Target, polyketide cyclase from unclassified Alphaproteobacteria: MLSLAPLPASAAEWSTILLEKVVNRTPDQTWAKIGPYCAIAQWLKVTCAITAGNQVSAGTNRLLNGNNNEVMVASTPWSYTYAQQASPIFYHGTLAVEPMDRGRQTKIVYTLFYDIEPLKTKDKRQADRDRRTRRFSEALDNMKALAESD

Starting minibinder: MRYVLQLQNNGERRFSVFAYIRKDDDGEYKLRTFIVETDSSGRIVRQKPTVRSLSSAEAESVEAKLRSLSGSEPAVVDAEDPDDVLEFLLSR

Predicted starting complex, target first:
């Protein structure tokens, strides 16, 4: 009975995943395709329904796959931040766009944050991180394809 | 309970805060926040997740403050960054 796990007393153990993708469209064109709150259905391949709020401001809720509710925490003209309402890992994310090449191109920036304390082992932490990285890397590929479609 | 707050300083900074307090498996109350700092042009300057342990008395005090600040109008705070916002939430 040896305690080999790090002590959970570390209050600031967050995992952060930062993903970026360049899109050959303007920020407004890109955001029009990927930024609506239920556009996630297209680029993450889930079902999505707005269950509360006005779709554009903090407090708006989306229900993914009938069982995963995400509340919008913050919104700017070219970004939003959401949090999973019942997440044991306090999961939240920010999807944003930034101009590139004098506004002729866009950089999509997707940042994921979560508390690793509930993932009690090193293996679970690594597996969760790898799974999220792969899934959201694919999402960025889909966002690029969506934004560049006519 | 979960809280979404909009705060601003007297300058050009705004802070959107997602917060809740829960008693974790270790028996301690924890304040969890996610703070998004934006400038006057709407650009995200900083995003900061925090976890802070609270006594029972602190948890009660912080939750009362979160309830009072929850609303449509941004509260004005003396804060230059997310750490200042957290200290504001923890203060009496």
């Amino acid at each position: 009975m040896l305690s080999l796990a790090p002590l959970p007393a570390s209050a600031a153990e967050w995992s952060t995943i930062l993903l970026e993708k360049v899109v050959n469209r303007t920020p407004d064109q890109t955001w029009a395709k990927i930024g609506p709150y239920c556009a996630i259905a297209q680029w993450l391949k889930v079902t999505c329904a707005i269950t509360a709020g006005n779709q554009v401001s903090a407090g708006t809720n989306r229900l993914l796959n009938g069982n995963n509710n995400e509340v919008m925490v913050a919104s700017t003209p070219w970004s939003y931040t959401y949090a999973q309402q019942a997440s044991p890992i306090f999961y939240h994310g920010t999807l944003a766009v930034e101009p590139m090449d004098r506004g002729r191109q866009t950089k999509i920036v997707y940042t994921l944050f979560y508390d690793i304390e509930p993932l009690k082992t090193k293996d679970k932490r690594q597996a969760d991180r790898d799974r999220r990285t792969r899934r959201f890397s694919e999402a960025l590929d889909n966002m690029k394809a969506l934004a560049e479609s006519d | 309970m979960r809280y979404v707050l909009q705060l601003q300083n007297n300058g050009e900074r705004r802070f959107s805060v997602f917060a809740y307090i829960r008693k974790d498996d270790d028996g301690e109350y924890k304040l969890r926040t996610f703070i998004v700092e934006t400038d006057s042009s709407g650009r995200i300057v900083r995003q900061k997740p925090t976890v802070r342990s609270l006594s029972s008395a602190e948890a009660e005090s912080v939750e009362a403050k979160l309830r009072s600040l929850s609303g449509s109008e941004p509260a004005v705070v003396d804060a230059e960054d997310p750490d200042d916002v957290l200290e504001f939430l923890l203060s009496r």

Every structure and effect on binding described here is computed, not measured.

## Step 1

Problem: The binder gets leucine in place of Gln47 and alanine in place of Val51, both on strand 4. Gln47 hydrogen-bonds to target Thr94 and rests against target Phe113, while Val51 meets target Trp14. Is binding predicted to be tighter or looser?

Solution: Looser, so the starting design remains the incumbent. The binder shifts, keeping Leu47 against Phe113 but losing the hydrogen bond, and Ala51 misses Trp14. Either loss could be responsible.

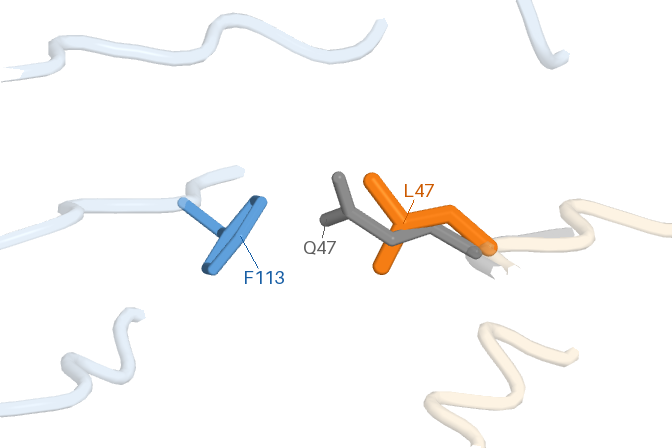
Leucine in place of Gln47 near target Phe113, with the old binder overlaid on the new pose (old side chain gray, new orange, target blue). Here and below, any dashes link polar atoms that lie close in one sampled model; the text counts only contacts that most of the models share.

## Step 2

Problem: Binder Tyr20, on strand 2, leans on target Phe90; Ser56, in helix 1, has no stable contact. What happens to predicted affinity with glutamate in place of Tyr20 and proline in place of Ser56?

Solution: It rises sharply, and both substitutions are kept. Glu20 only grazes Phe90, but the binder resettles, bringing its Phe18 against target Gln85 and Thr38 against target Thr76, and parting its Asp24 from the like-charged target Glu117. Shedding the bulky ring may allow this fit, though the proline could contribute.

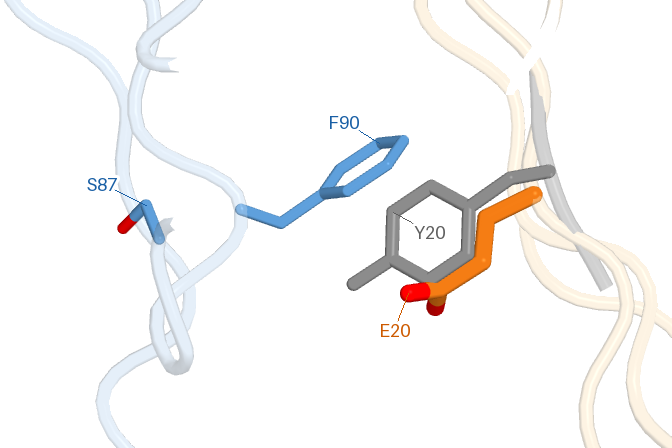
Glutamate in place of Tyr20, with target Ser87 and Phe90.

## Step 3

Problem: On binder strand 2, Phe18 covers target Val71, Val73, Ala83, Gln85, Phe90 and His92; on strand 3, Thr38 touches target Thr76. Does tryptophan in place of Phe18, with histidine in place of Thr38, make a weaker or stronger partner?

Solution: Much weaker, the prediction suggests, and the incumbent stands. Trp18 loses Val71 and Gln85, His38 merely brushes Thr76, and hydrogen bonds from binder Gln6 and Gly42 disappear. One or both larger side chains probably crowd the interface.

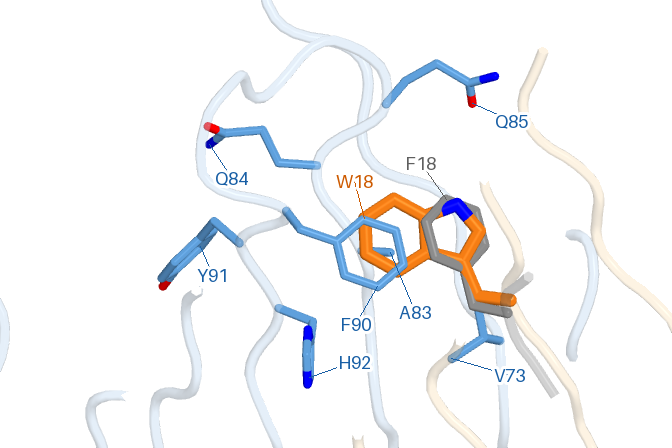
Tryptophan in place of Phe18, with target Val73, Ala83, Phe90 and His92.

## Step 4

Problem: This variant has only histidine in place of Phe18, facing the same target patch around Val73, Phe90 and His92. Would dropping it from the panel mean missing a better binder?

Solution: Yes; it is predicted to bind better and becomes the incumbent. His18 retains target Val73, Ala83, Phe90 and His92 and adds a hydrogen bond to His92. Pairing with this polar residue in a largely hydrophobic patch seems worth some lost packing.

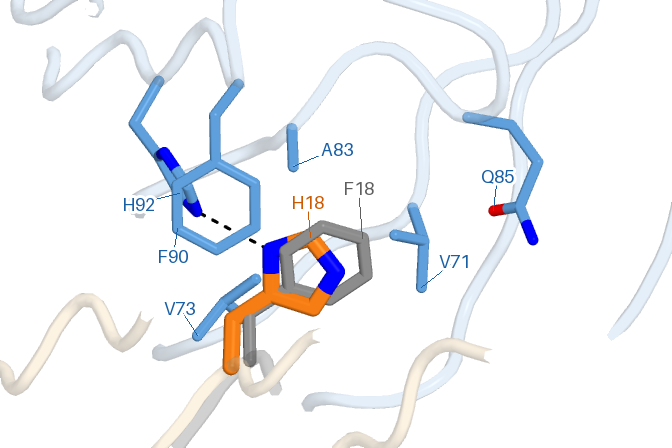
Histidine in place of Phe18, with target Val73, Ala83, Phe90 and His92.

## Step 5

Problem: The binder gets serine in place of Arg2, arginine in place of Gln47 and proline in place of Ser72. Arg2, on strand 1, hydrogen-bonds to the target backbone at Gln84, Gln85 and Ser87. Gln47 engages target Thr94 and Phe113, and Ser72, in a loop, has no lasting contact. Is modelled binding tighter or looser than the incumbent's?

Solution: Tighter, and all three carry forward. Ser2 hydrogen-bonds to Gln85, Arg47 preserves the packing and the Thr94 hydrogen bond, and binder Phe34 gains target Phe90. Arginine's long stem and polar tip plausibly fill glutamine's role, but no single substitution can be credited.

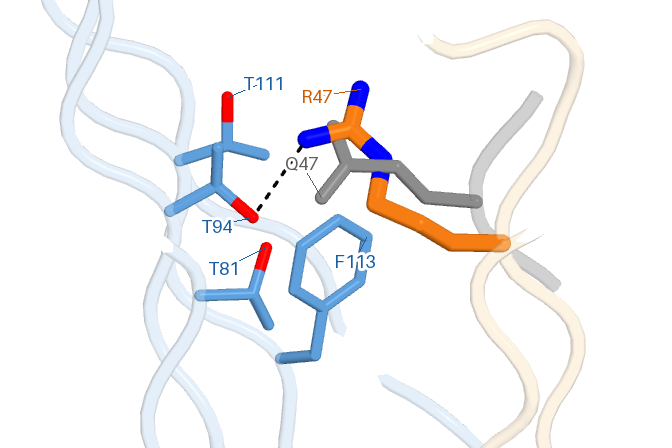
Arginine in place of Gln47, with target Thr94 and Phe113.

## Step 6

Problem: Binder Gln6 (strand 1) hydrogen-bonds to the backbone of target Val73. Arg32 (strand 3) lies against target Phe90 and forms a salt bridge with target Asp115, while Pro49 (strand 4) meets target Trp14. How does affinity respond to phenylalanine in place of Gln6, valine in place of Arg32 and isoleucine in place of Pro49?

Solution: Predicted affinity falls steeply, and the incumbent stays. The variant cannot be placed reliably on the target, so no contacts explain the result, although valine cannot form that salt bridge.

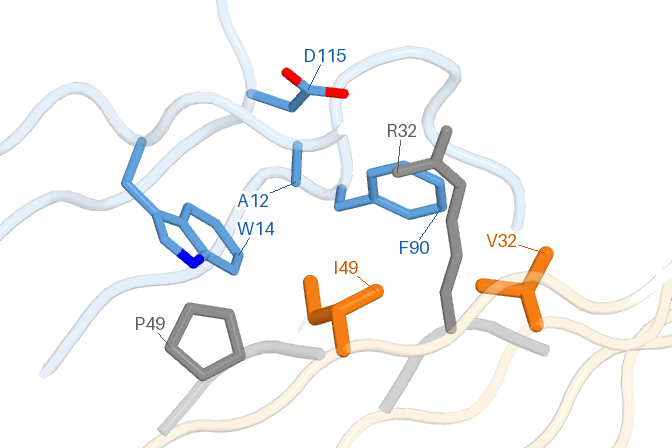
Isoleucine in place of Pro49 and valine in place of Arg32, with target Trp14, Phe90 and Asp115.

## Step 7

Problem: Binder Arg22, on strand 2, touches target Ala86. Does lysine in place of Arg22 make a weaker or stronger partner?

Solution: Apparently neither, as computed, so arginine stays. Lys22 has no persistent contact, suggesting that touching Ala86 adds little.

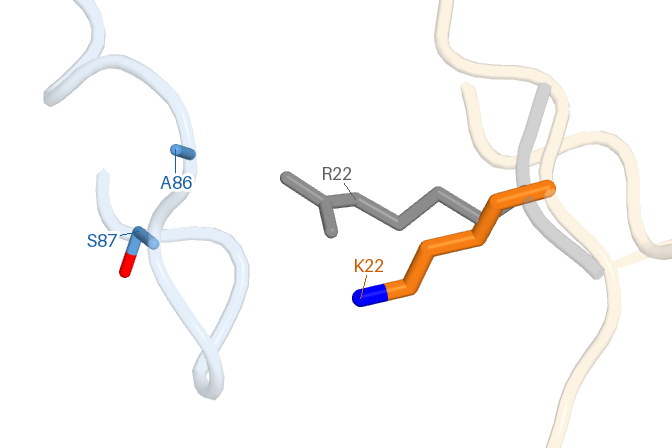
Lysine in place of Arg22, with target Ala86 and Ser87.

## Step 8

Problem: Binder His18 hydrogen-bonds to target His92, and Arg32 pairs with target Asp115. Would skipping a variant with phenylalanine in place of His18 and leucine in place of Arg32 mean missing a better binder?

Solution: No, drop it; predicted binding declines. Both new residues touch target Phe90, but the hydrogen bond and salt bridge are gone, and new bonds to the target backbone apparently fail to compensate. Step 4 implicates the loss of histidine; leucine's share is uncertain.

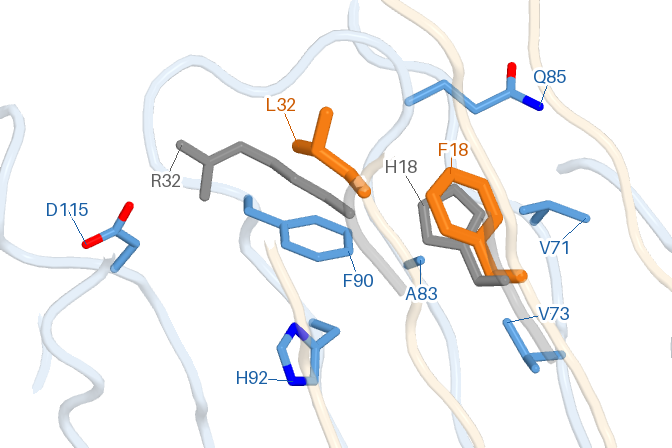
Phenylalanine in place of His18 and leucine in place of Arg32, with target Phe90, His92 and Asp115.

## Step 9

Problem: Binder Phe34, on strand 3, nestles among target Thr81, Phe90, His92 and Phe113. With methionine in place of Phe34, is binding expected to be tighter or looser?

Solution: Looser, so phenylalanine stays. The binder moves, and Met34 reaches target Trp14 but keeps only His92 of the former neighbours. A flexible chain probably fills this aromatic site less well than a flat ring.

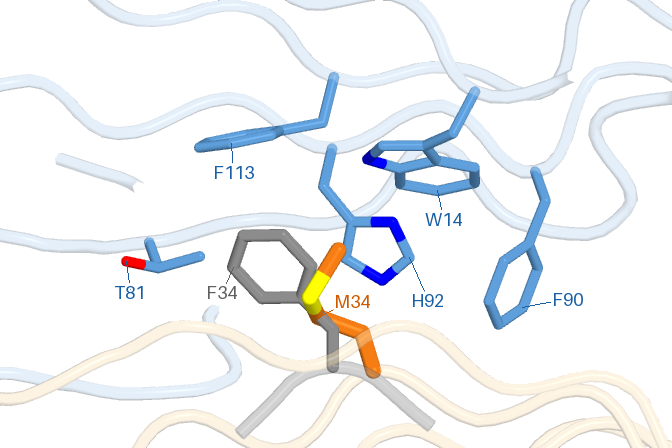
Methionine in place of Phe34, with target Trp14, Phe90, His92 and Phe113.

## Step 10

Problem: The binder gets leucine in place of Arg32, serine in place of Phe34 and leucine in place of Ile44. Arg32 pairs with target Asp115, Phe34 fills the aromatic site, and Ile44, in a loop, skims target Thr76 and its surroundings. What happens to computed affinity?

Solution: It falls a long way, and none is kept. In a shifted pose Leu44 settles against Thr76, but the salt bridge vanishes and Ser34 holds only target His92, albeit with a hydrogen bond. Losing both ring and charge is the likely cause.

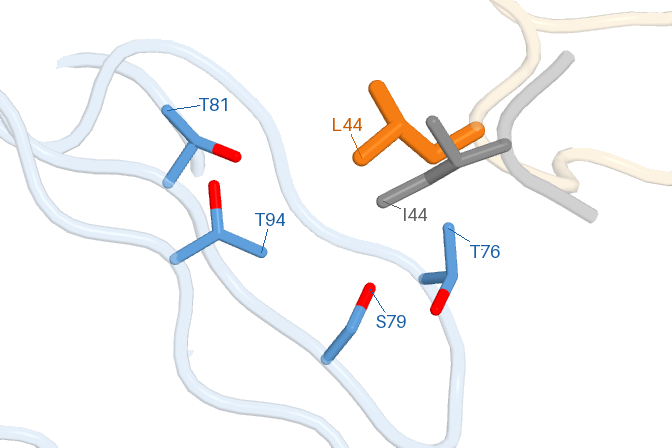
Leucine in place of Ile44, with target Thr76, Ser79, Thr81 and Thr94.

## Step 11

Problem: Binder Gln6 hydrogen-bonds to the backbone of target Val73. Does tyrosine in place of Gln6 give a weaker or stronger partner?

Solution: Neither, it appears from the prediction, and the incumbent holds. Tyr6 makes the same bond and adds target Ala58, while binder Val4 loses Val73. The gain and loss may cancel.

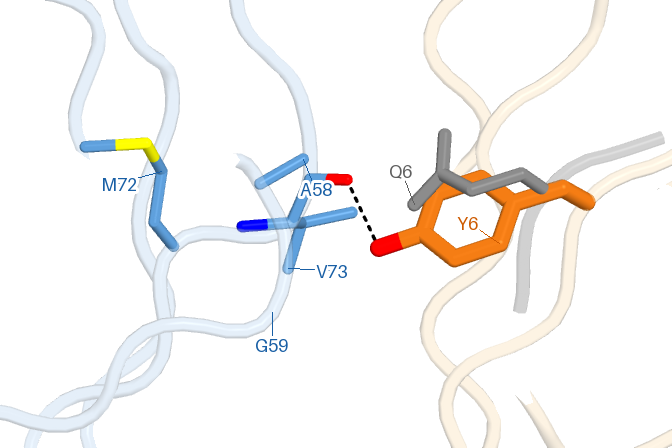
Tyrosine in place of Gln6, with target Ala58 and Val73.

## Step 12

Problem: In the incumbent, Glu20 rests against target Phe90. Would leaving out methionine in place of Glu20 mean overlooking a better binder?

Solution: No; predicted binding is about the same, and glutamate stays. Met20 also meets Phe90, though binder Ser2 loses its hydrogen bond. Negative charge therefore seems unnecessary here.

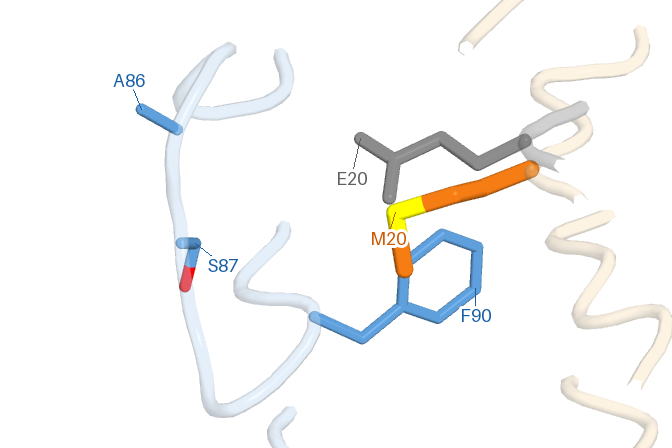
Methionine in place of Glu20, with target Ala86, Ser87 and Phe90.

## Step 13

Problem: Binder Phe34 contacts target Thr81, Phe90, His92 and Phe113. Does isoleucine in place of Phe34 tighten or loosen modelled binding?

Solution: It loosens it, leaving the incumbent unchanged. Ile34 trades Thr81 for target Trp14, and binder Arg47 gains target Thr111 but loses its hydrogen bond to target Thr94. As with methionine, hydrophobicity alone appears not to replace the ring's shape.

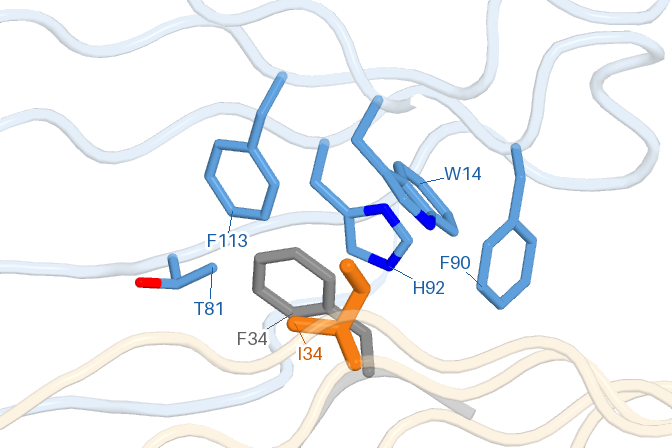
Isoleucine in place of Phe34, with target Trp14, Thr81, Phe90, His92 and Phe113.

## Step 14

Problem: Binder Val4, on strand 1, touches target Val71 and Val73; His18 bonds to target His92; and Glu20 meets target Phe90. What happens to affinity with arginine in place of Val4, isoleucine in place of His18 and tryptophan in place of Glu20?

Solution: It is predicted to plunge, and all three are discarded. The binder repositions, Arg4 makes only glancing contacts, and Ile18 reaches just the two valines. Trp20 gains target Ala83 and Gln85, but the lost His92 bond and Val4 packing may matter more.

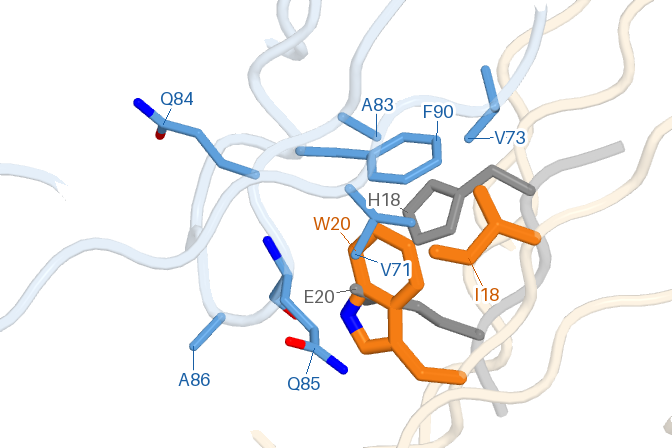
Isoleucine in place of His18 and tryptophan in place of Glu20, with target Val71, Val73, Gln85 and Phe90.

## Step 15

Problem: Binder Arg22 lies against target Ala86. Is the variant with isoleucine in place of Arg22 a weaker or stronger partner?

Solution: Seemingly neither, as modelled, so the incumbent remains. Ile22 makes no stable contact, and binder Arg32 swaps its salt bridge for a hydrogen bond to the backbone of target Ser87. Position 22 again looks peripheral, and the salt bridge may be replaceable.

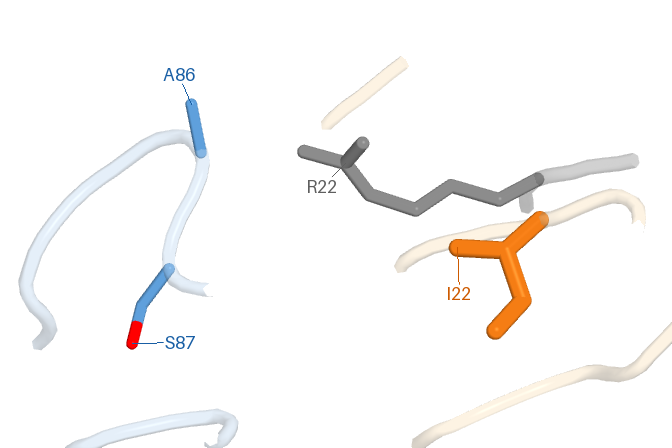
Isoleucine in place of Arg22, with target Ala86 and Ser87.

## Step 16

Problem: Binder His18 touches target Val73, Ala83 and Phe90 and hydrogen-bonds to target His92. Would dropping aspartate in place of His18 from the panel forfeit a better binder?

Solution: No; it is expected to bind about equally well, and histidine stays. Asp18 loses Ala83 and Phe90 yet keeps Val73 and the His92 bond, suggesting that this bond matters more than broad packing.

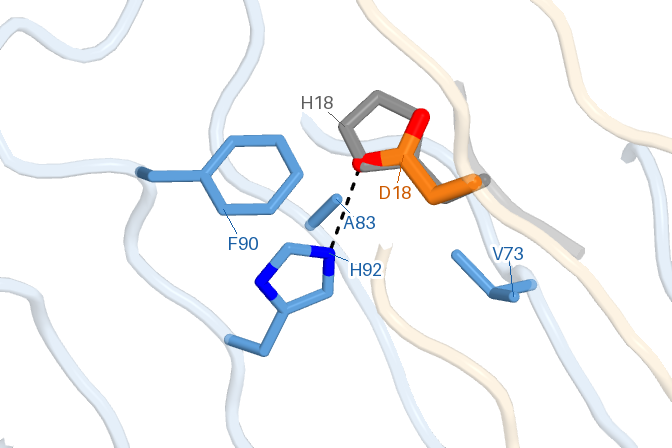
Aspartate in place of His18, with target Val73, Ala83, Phe90 and His92.

## What the predictions favor

The best design is the incumbent from step 5: MSYVLQLQNNGERRFSVHAEIRKDDDGEYKLRTFIVETDSSGRIVRRKPTVRSLSPAEAESVEAKLRSLSGPEPAVVDAEDPDDVLEFLLSR

It carries the substitutions to Ser2, His18, Glu20, Arg47, Pro56 and Pro72. Its interface is confidently modelled, and it is predicted to bind far better than the start.

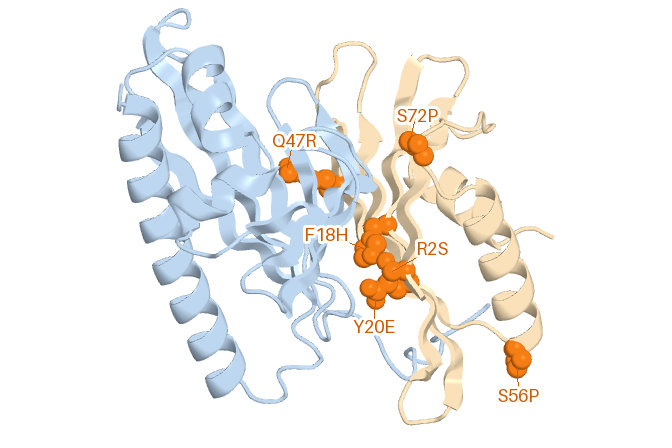
The final complex, target pale blue and binder pale orange, with side chains that differ from the start as orange spheres.

The predictions favor an interface built from the binder's strands and centred on positions 18 and 34. Position 18 does best with a compact polar side chain, histidine or aspartate, that hydrogen-bonds to target His92. Position 34 does best with phenylalanine among target Thr81, Phe90, His92 and Phe113.

Less certainly, since these changed only in combination, the predictions favor arginine at binder position 32 near target Phe90 and Asp115, a long polar residue at 47 reaching target Thr94, and a small hydrophobic residue at 4 against target Val71 and Val73. Binder position 6 accepts glutamine or tyrosine bonding to the target backbone, 20 accepts glutamate or methionine, and 22 is tolerant.

The changes to avoid are replacing the ring at binder position 34, giving up the hydrogen bond at 18 and, on weaker evidence, placing a bulky aromatic at 20 or an aliphatic side chain at 32 or 47.